# Designing a minibinder against an ABC transporter Uup C-terminal domain-containing protein

The target, from a Chloroflexota bacterium: MGEDDGDKLLPGEASSAHSGDADDARRWFETYDELCRLKQQILTDLESQKVRVPPEGDAEVKDDEAMLRDEYERLLERRNFWHAEFESRQGR

The starting 83-residue binder: SEEEEREEKFRELLLAFARRVRSLLAKLKSLPDKDAALAIIEEAMEYLKILIKYYPEGEVKEEGEDFLRWLEREAEKLKEESQ

The site is a helical surface where the target's L35, L38, I42 and L46 run between charged side chains, with its P11 loop at one end. The binder lays its first two helices along it. All structures, gains, losses and ties here are computed estimates, not measurements.

Each mutant is made from the running best and compared with it. Residues are the binder's unless assigned to the target.

## 1. P32->L and K53->Q

With these mutations, predicted binding is far looser, and no reliable complex emerges. Loop residue P32 only grazed the target, while K53 on helix 2 formed salt bridges with target E60 and D64. Lost charge pairing or a floppier loop could be responsible.

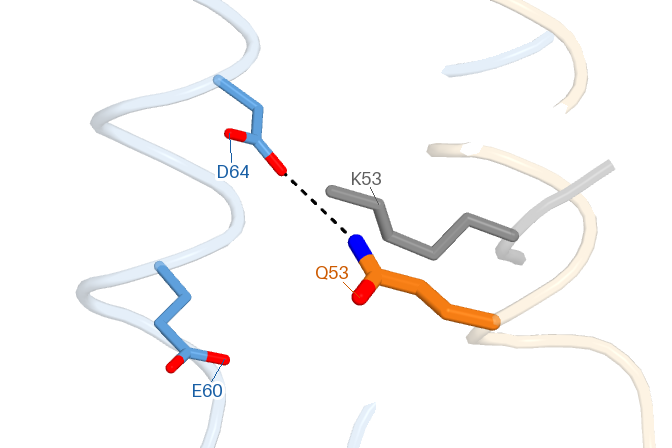
K53->Q beside target E60 and D64, with the old side chain gray, the new one orange and target residues blue. Only one of the repeated predictions is pictured each time, with dashes for its possible hydrogen bonds; the text counts only contacts that most of the models share.

## 2. R6->Q and I40->K

The predicted verdict is greatly reduced binding, with no dependable pose. R6 on helix 1 lay against target R52, and I40 on helix 2 against target L10, T31 and L35. Burying lysine in that largely nonpolar patch is the likelier problem.

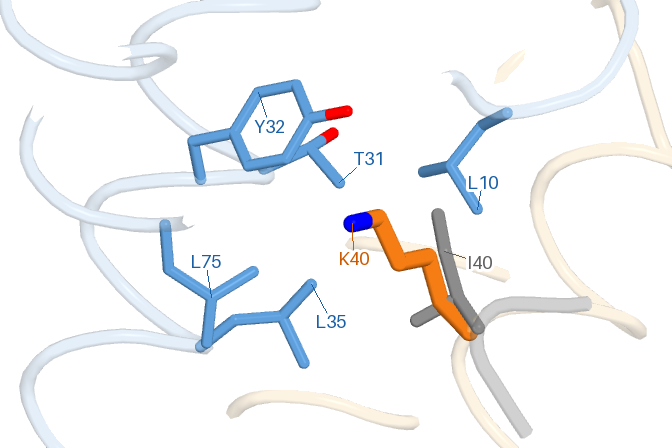
I40->K among target L10, T31, Y32, L35 and L75.

## 3. R6->E and L31->I

This mutant is expected to bind less strongly than the running best. Glutamate should relieve R6's repulsion with target R52, and loop residue L31 only brushed target R27 and T31. The old contacts don't explain the loss, and the new pose is uncertain.

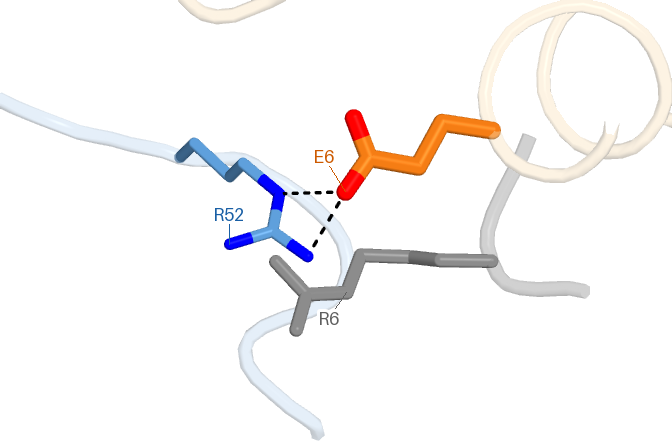
R6->E beside target R52.

## 4. V21->A and A36->M

Here the binder is predicted to hold far more loosely, without a trustworthy pose. V21 on helix 1 covered target L38, and A36 on helix 2 sat against target P11 and W28. Alanine may leave a gap, or methionine may crowd its neighbors.

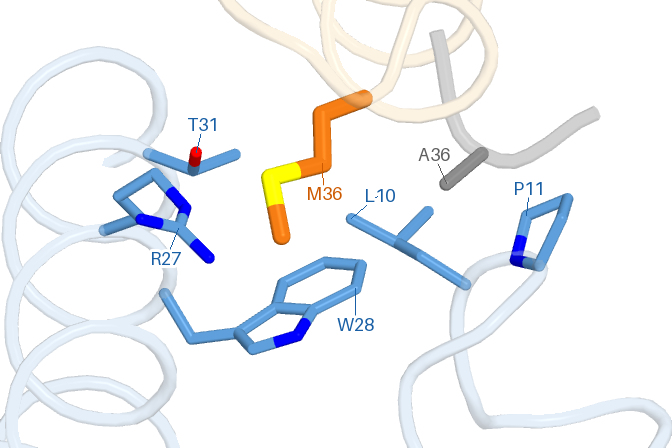
A36->M near target L10, P11, R27, W28 and T31.

## 5. F17->Y and A36->M

The computed verdict is reduced binding. On helix 1, Y17 keeps phenylalanine's contacts with target L38 and I42 but loses Q41. M36 trades target P11 for R27 and T31 while keeping W28. Nearby, S30 loses its backbone hydrogen bond to target R27, so this end may be shifting to accommodate methionine.

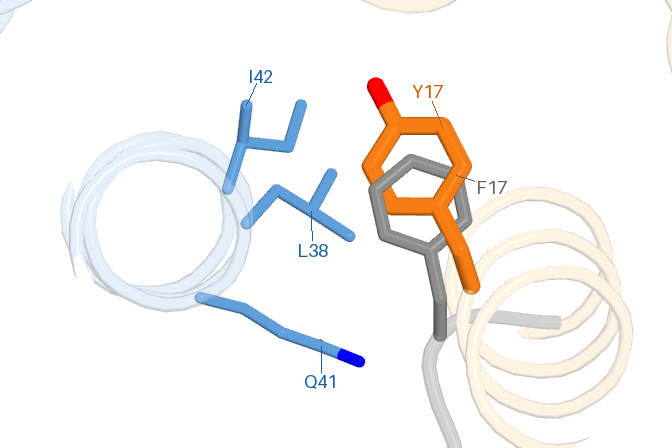
F17->Y beside target L38, Q41 and I42.

## 6. S23->L and L51->R

This mutant is predicted to bind less strongly, and its placement is uncertain. S23 on helix 1 hardly reached target E34, while L51 on helix 2 rested on target D45. Arginine could pair with that acid, but may fit poorly where leucine sat.

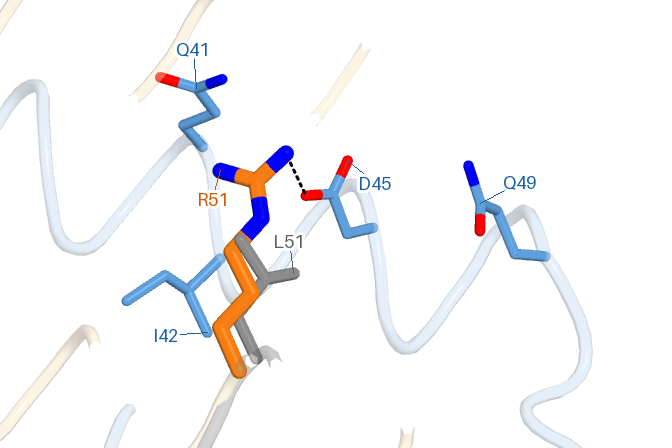
L51->R near target Q41, I42, D45 and Q49.

## 7. E46->H and Y47->D

With these helix 2 mutations, predicted binding tightens, and both are kept. E46 had no stable contact, whereas H46 meets target M67 and hydrogen-bonds to target E71. D47 gives up tyrosine's contact with target L38 but forms a salt bridge with target K39, as does E43. These polar pairings seem to outweigh D47's proximity to target E71.

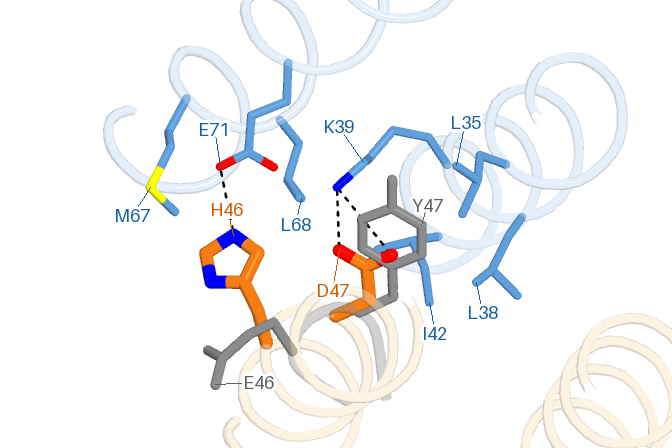
Y47->D and E46->H among target L35, L38, K39, I42, M67, L68 and E71.

## 8. L13->R and D33->N

The modelled verdict is improved binding, so both carry forward. On helix 1, L13 simply leaned on target D45. Arginine adds a salt bridge there and a hydrogen bond to target S48. In the loop, N33 donates a hydrogen bond to the backbone of target P11, which a charged aspartate cannot do. Either change could contribute.

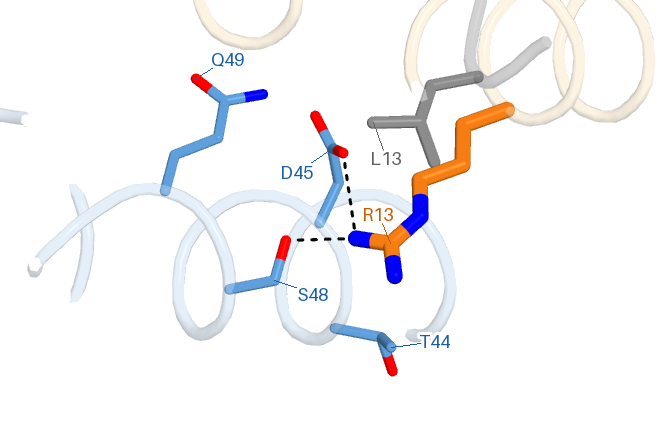
L13->R near target T44, D45, S48 and Q49.

## 9. R19->A and R20->E

This mutant is expected to bind about as strongly as the running best, which stays. Neither residue at 19 engages the target. Next along helix 1, glutamate keeps R20's contact with target L38 but loses its hydrogen bond to target Q41. It also swaps repulsion from target R37 for repulsion from E34, perhaps an even trade.

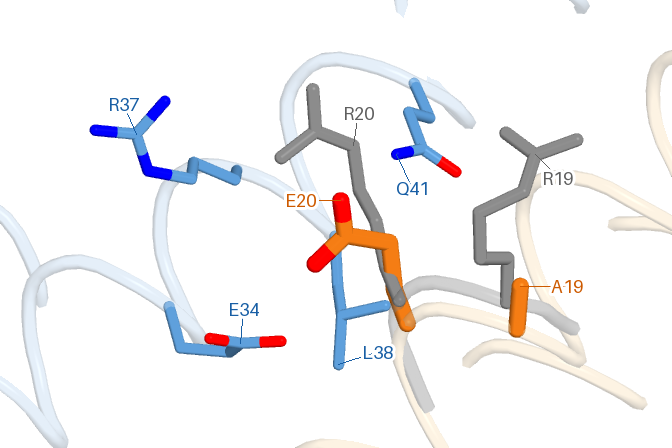
R20->E and R19->A, with target E34, R37, L38 and Q41.

## 10. F17->Y and L24->F

After these helix 1 mutations, the binder is predicted to bind more tightly, and both are adopted. L24 touched only target E34, whereas phenylalanine also reaches T31, L35 and L38. Y17 adds target Q41 to L38 and I42. The wider nonpolar coverage at 24 is a plausible cause, though it isn't tested alone.

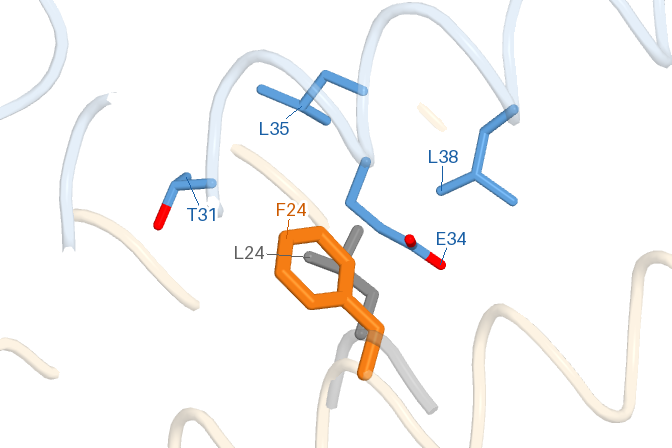
L24->F against target T31, E34, L35 and L38.

## 11. N33->K and K53->D

The predicted verdict is essentially unchanged binding, and neither is kept. K33 loses the hydrogen bond to target P11 and just skims target W28. D53 loses the salt bridges to target E60 and D64. These links look dispensable, which shifts suspicion in mutant 1 toward P32->L.

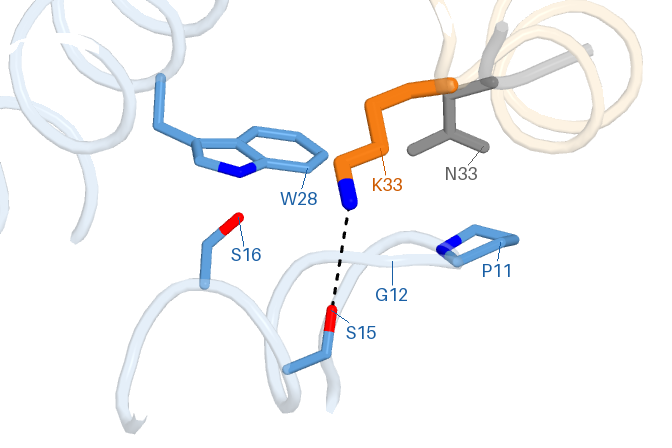
N33->K near target P11, G12, S15, S16 and W28.

## 12. Y17->F and Y55->L

This mutant is computed to bind less strongly than the running best. F17 touches the same target residues as tyrosine. In the loop after helix 2, L55 keeps target Q49 but cannot make Y55's hydrogen bond to target D45. Two hydroxyls disappear together, so blame is hard to assign.

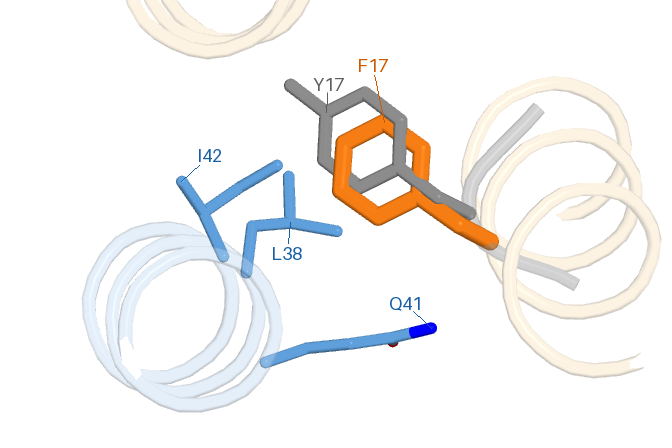
Y17->F beside target L38, Q41 and I42.

## 13. E7->A, R20->Y and D35->E

With this trio, predicted binding is far looser. A7 on helix 1 loses a salt bridge to target R52. Y20 replaces arginine's salt bridge to target E34 with a hydrogen bond, and V21 comes off target L38, perhaps displaced by the ring. At the start of helix 2, E35 touches target P11 just as aspartate did.

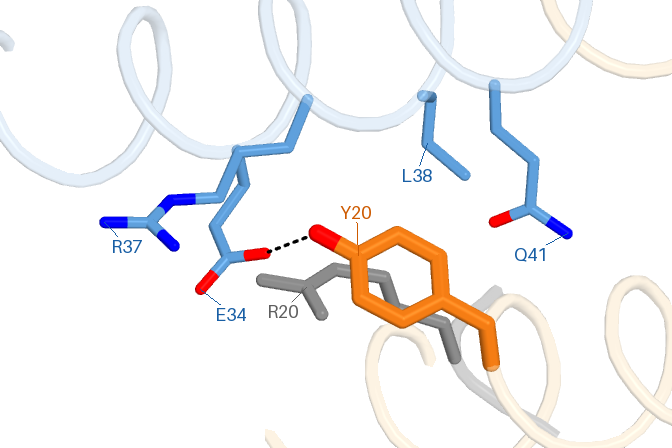
R20->Y among target E34, R37, L38 and Q41.

## 14. Y17->R, N33->H and I40->A

The computed verdict is greatly reduced binding. R17 gains a salt bridge to target D45 but leaves target L38 and Q41. H33 loses the hydrogen bond to target P11, and A40 scarcely reaches target L35, which isoleucine covered. Losing cover on both leucines probably costs more than the new bridge repays.

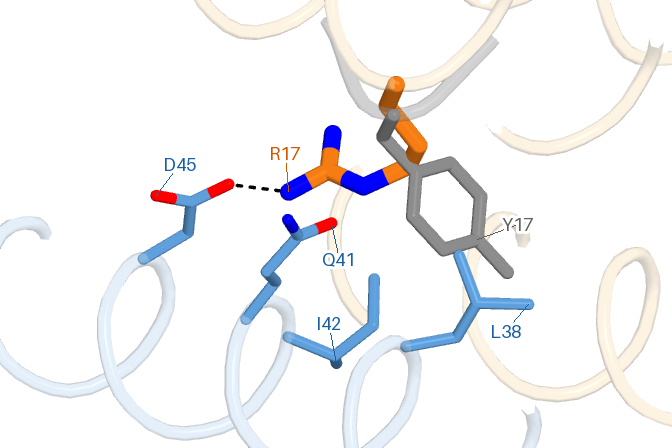
Y17->R near target L38, Q41, I42 and D45.

## 15. K27->W, D35->P and A36->M

This mutant is predicted to bind more strongly, and it becomes the running best. W27 on helix 1 lightly touches target R27, E30 and T31, where lysine had no lasting contact. P35 stays on target P11 and may stabilize the first turn of helix 2. M36 settles against target W28, which alanine only grazed. Methionine also appeared in two losing mutants, so its value may depend on context.

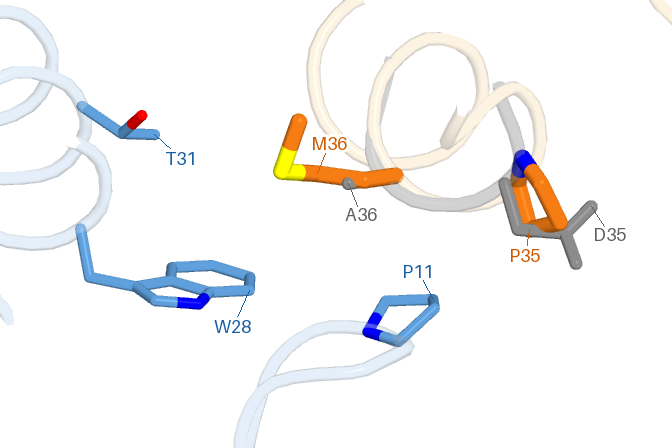
A36->M and D35->P beside target P11, W28 and T31.

## 16. R20->E, Y55->L and L78->V

With these mutations, the binder is expected to bind much as before, and none is retained. E20 switches salt-bridge partners from target E34 to R37 and hydrogen-bonds to target Q41. L55 again loses the hydrogen bond to target D45, while position 78 on helix 3 stays clear of the target. Y55->L is thus either tolerated or compensated here.

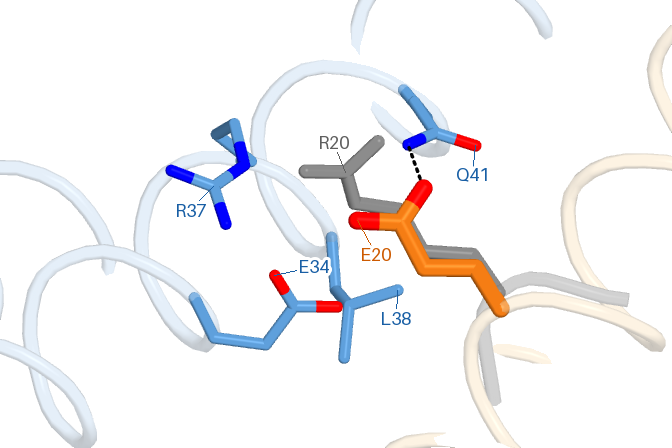
R20->E among target E34, R37, L38 and Q41.

## 17. F10->W and R20->V

The predicted verdict is greatly reduced binding. On helix 1, W10 keeps phenylalanine's contact with target Q49 but trades R52 for D45. V20 touches target E34, L35 and L38 yet cannot form a salt bridge. R13 loses its hydrogen bond to target S48 and V21 leaves target L38, suggesting the helix has shifted.

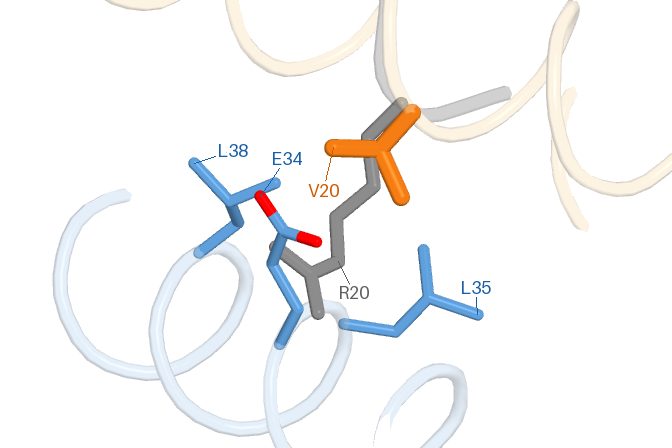
R20->V with target E34, L35 and L38, the old binder overlaid on the new pose.

## What this target wants

The overall best is mutant 15: SEEEEREEKFRERLLAYARRVRSFLAWLKSLPNKPMALAIIEEAMHDLKILIKYYPEGEVKEEGEDFLRWLEREAEKLKEESQ

It combines the mutations from mutants 7, 8, 10 and 15. It has a confidently modelled interface and far better predicted binding than the start.

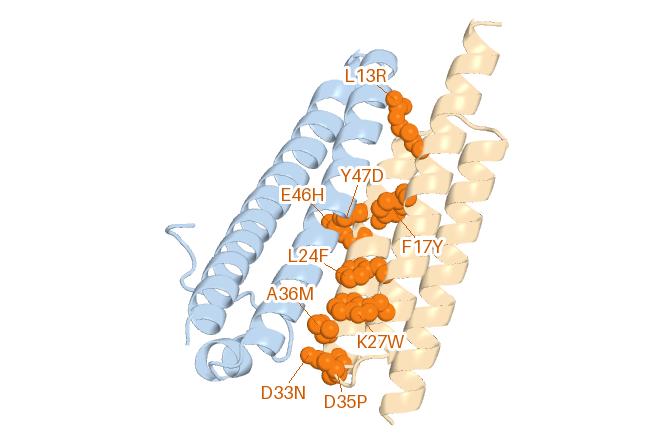
The final complex, with the target pale blue, the binder pale orange and side chains that differ from the start as orange spheres.

The predictions favor a nonpolar center, with aromatics at 17 and 24, plus V21, I40 and L51, covering target L35, L38, I42 and L46. At one end, P35 and M36 meet target P11 and W28. At the other, F10 lies on target Q49 and R52, while I50 and Y54 cover target L68 and V61.

Around that center, they favor polar partners: R13 by target D45 and S48, acids at 43 and 47 for target K39, and H46 near target M67 and E71. Position 20 seems to suit a long charged side chain of either sign, lying between target E34 and R37. The polar links from N33 and K53 appear optional.

Since every mutation came with others, the cautions are inferences. The predictions argue against shrinking 21 or 40, putting positive charge at 17, 40 or 51, and placing tyrosine or valine at 20.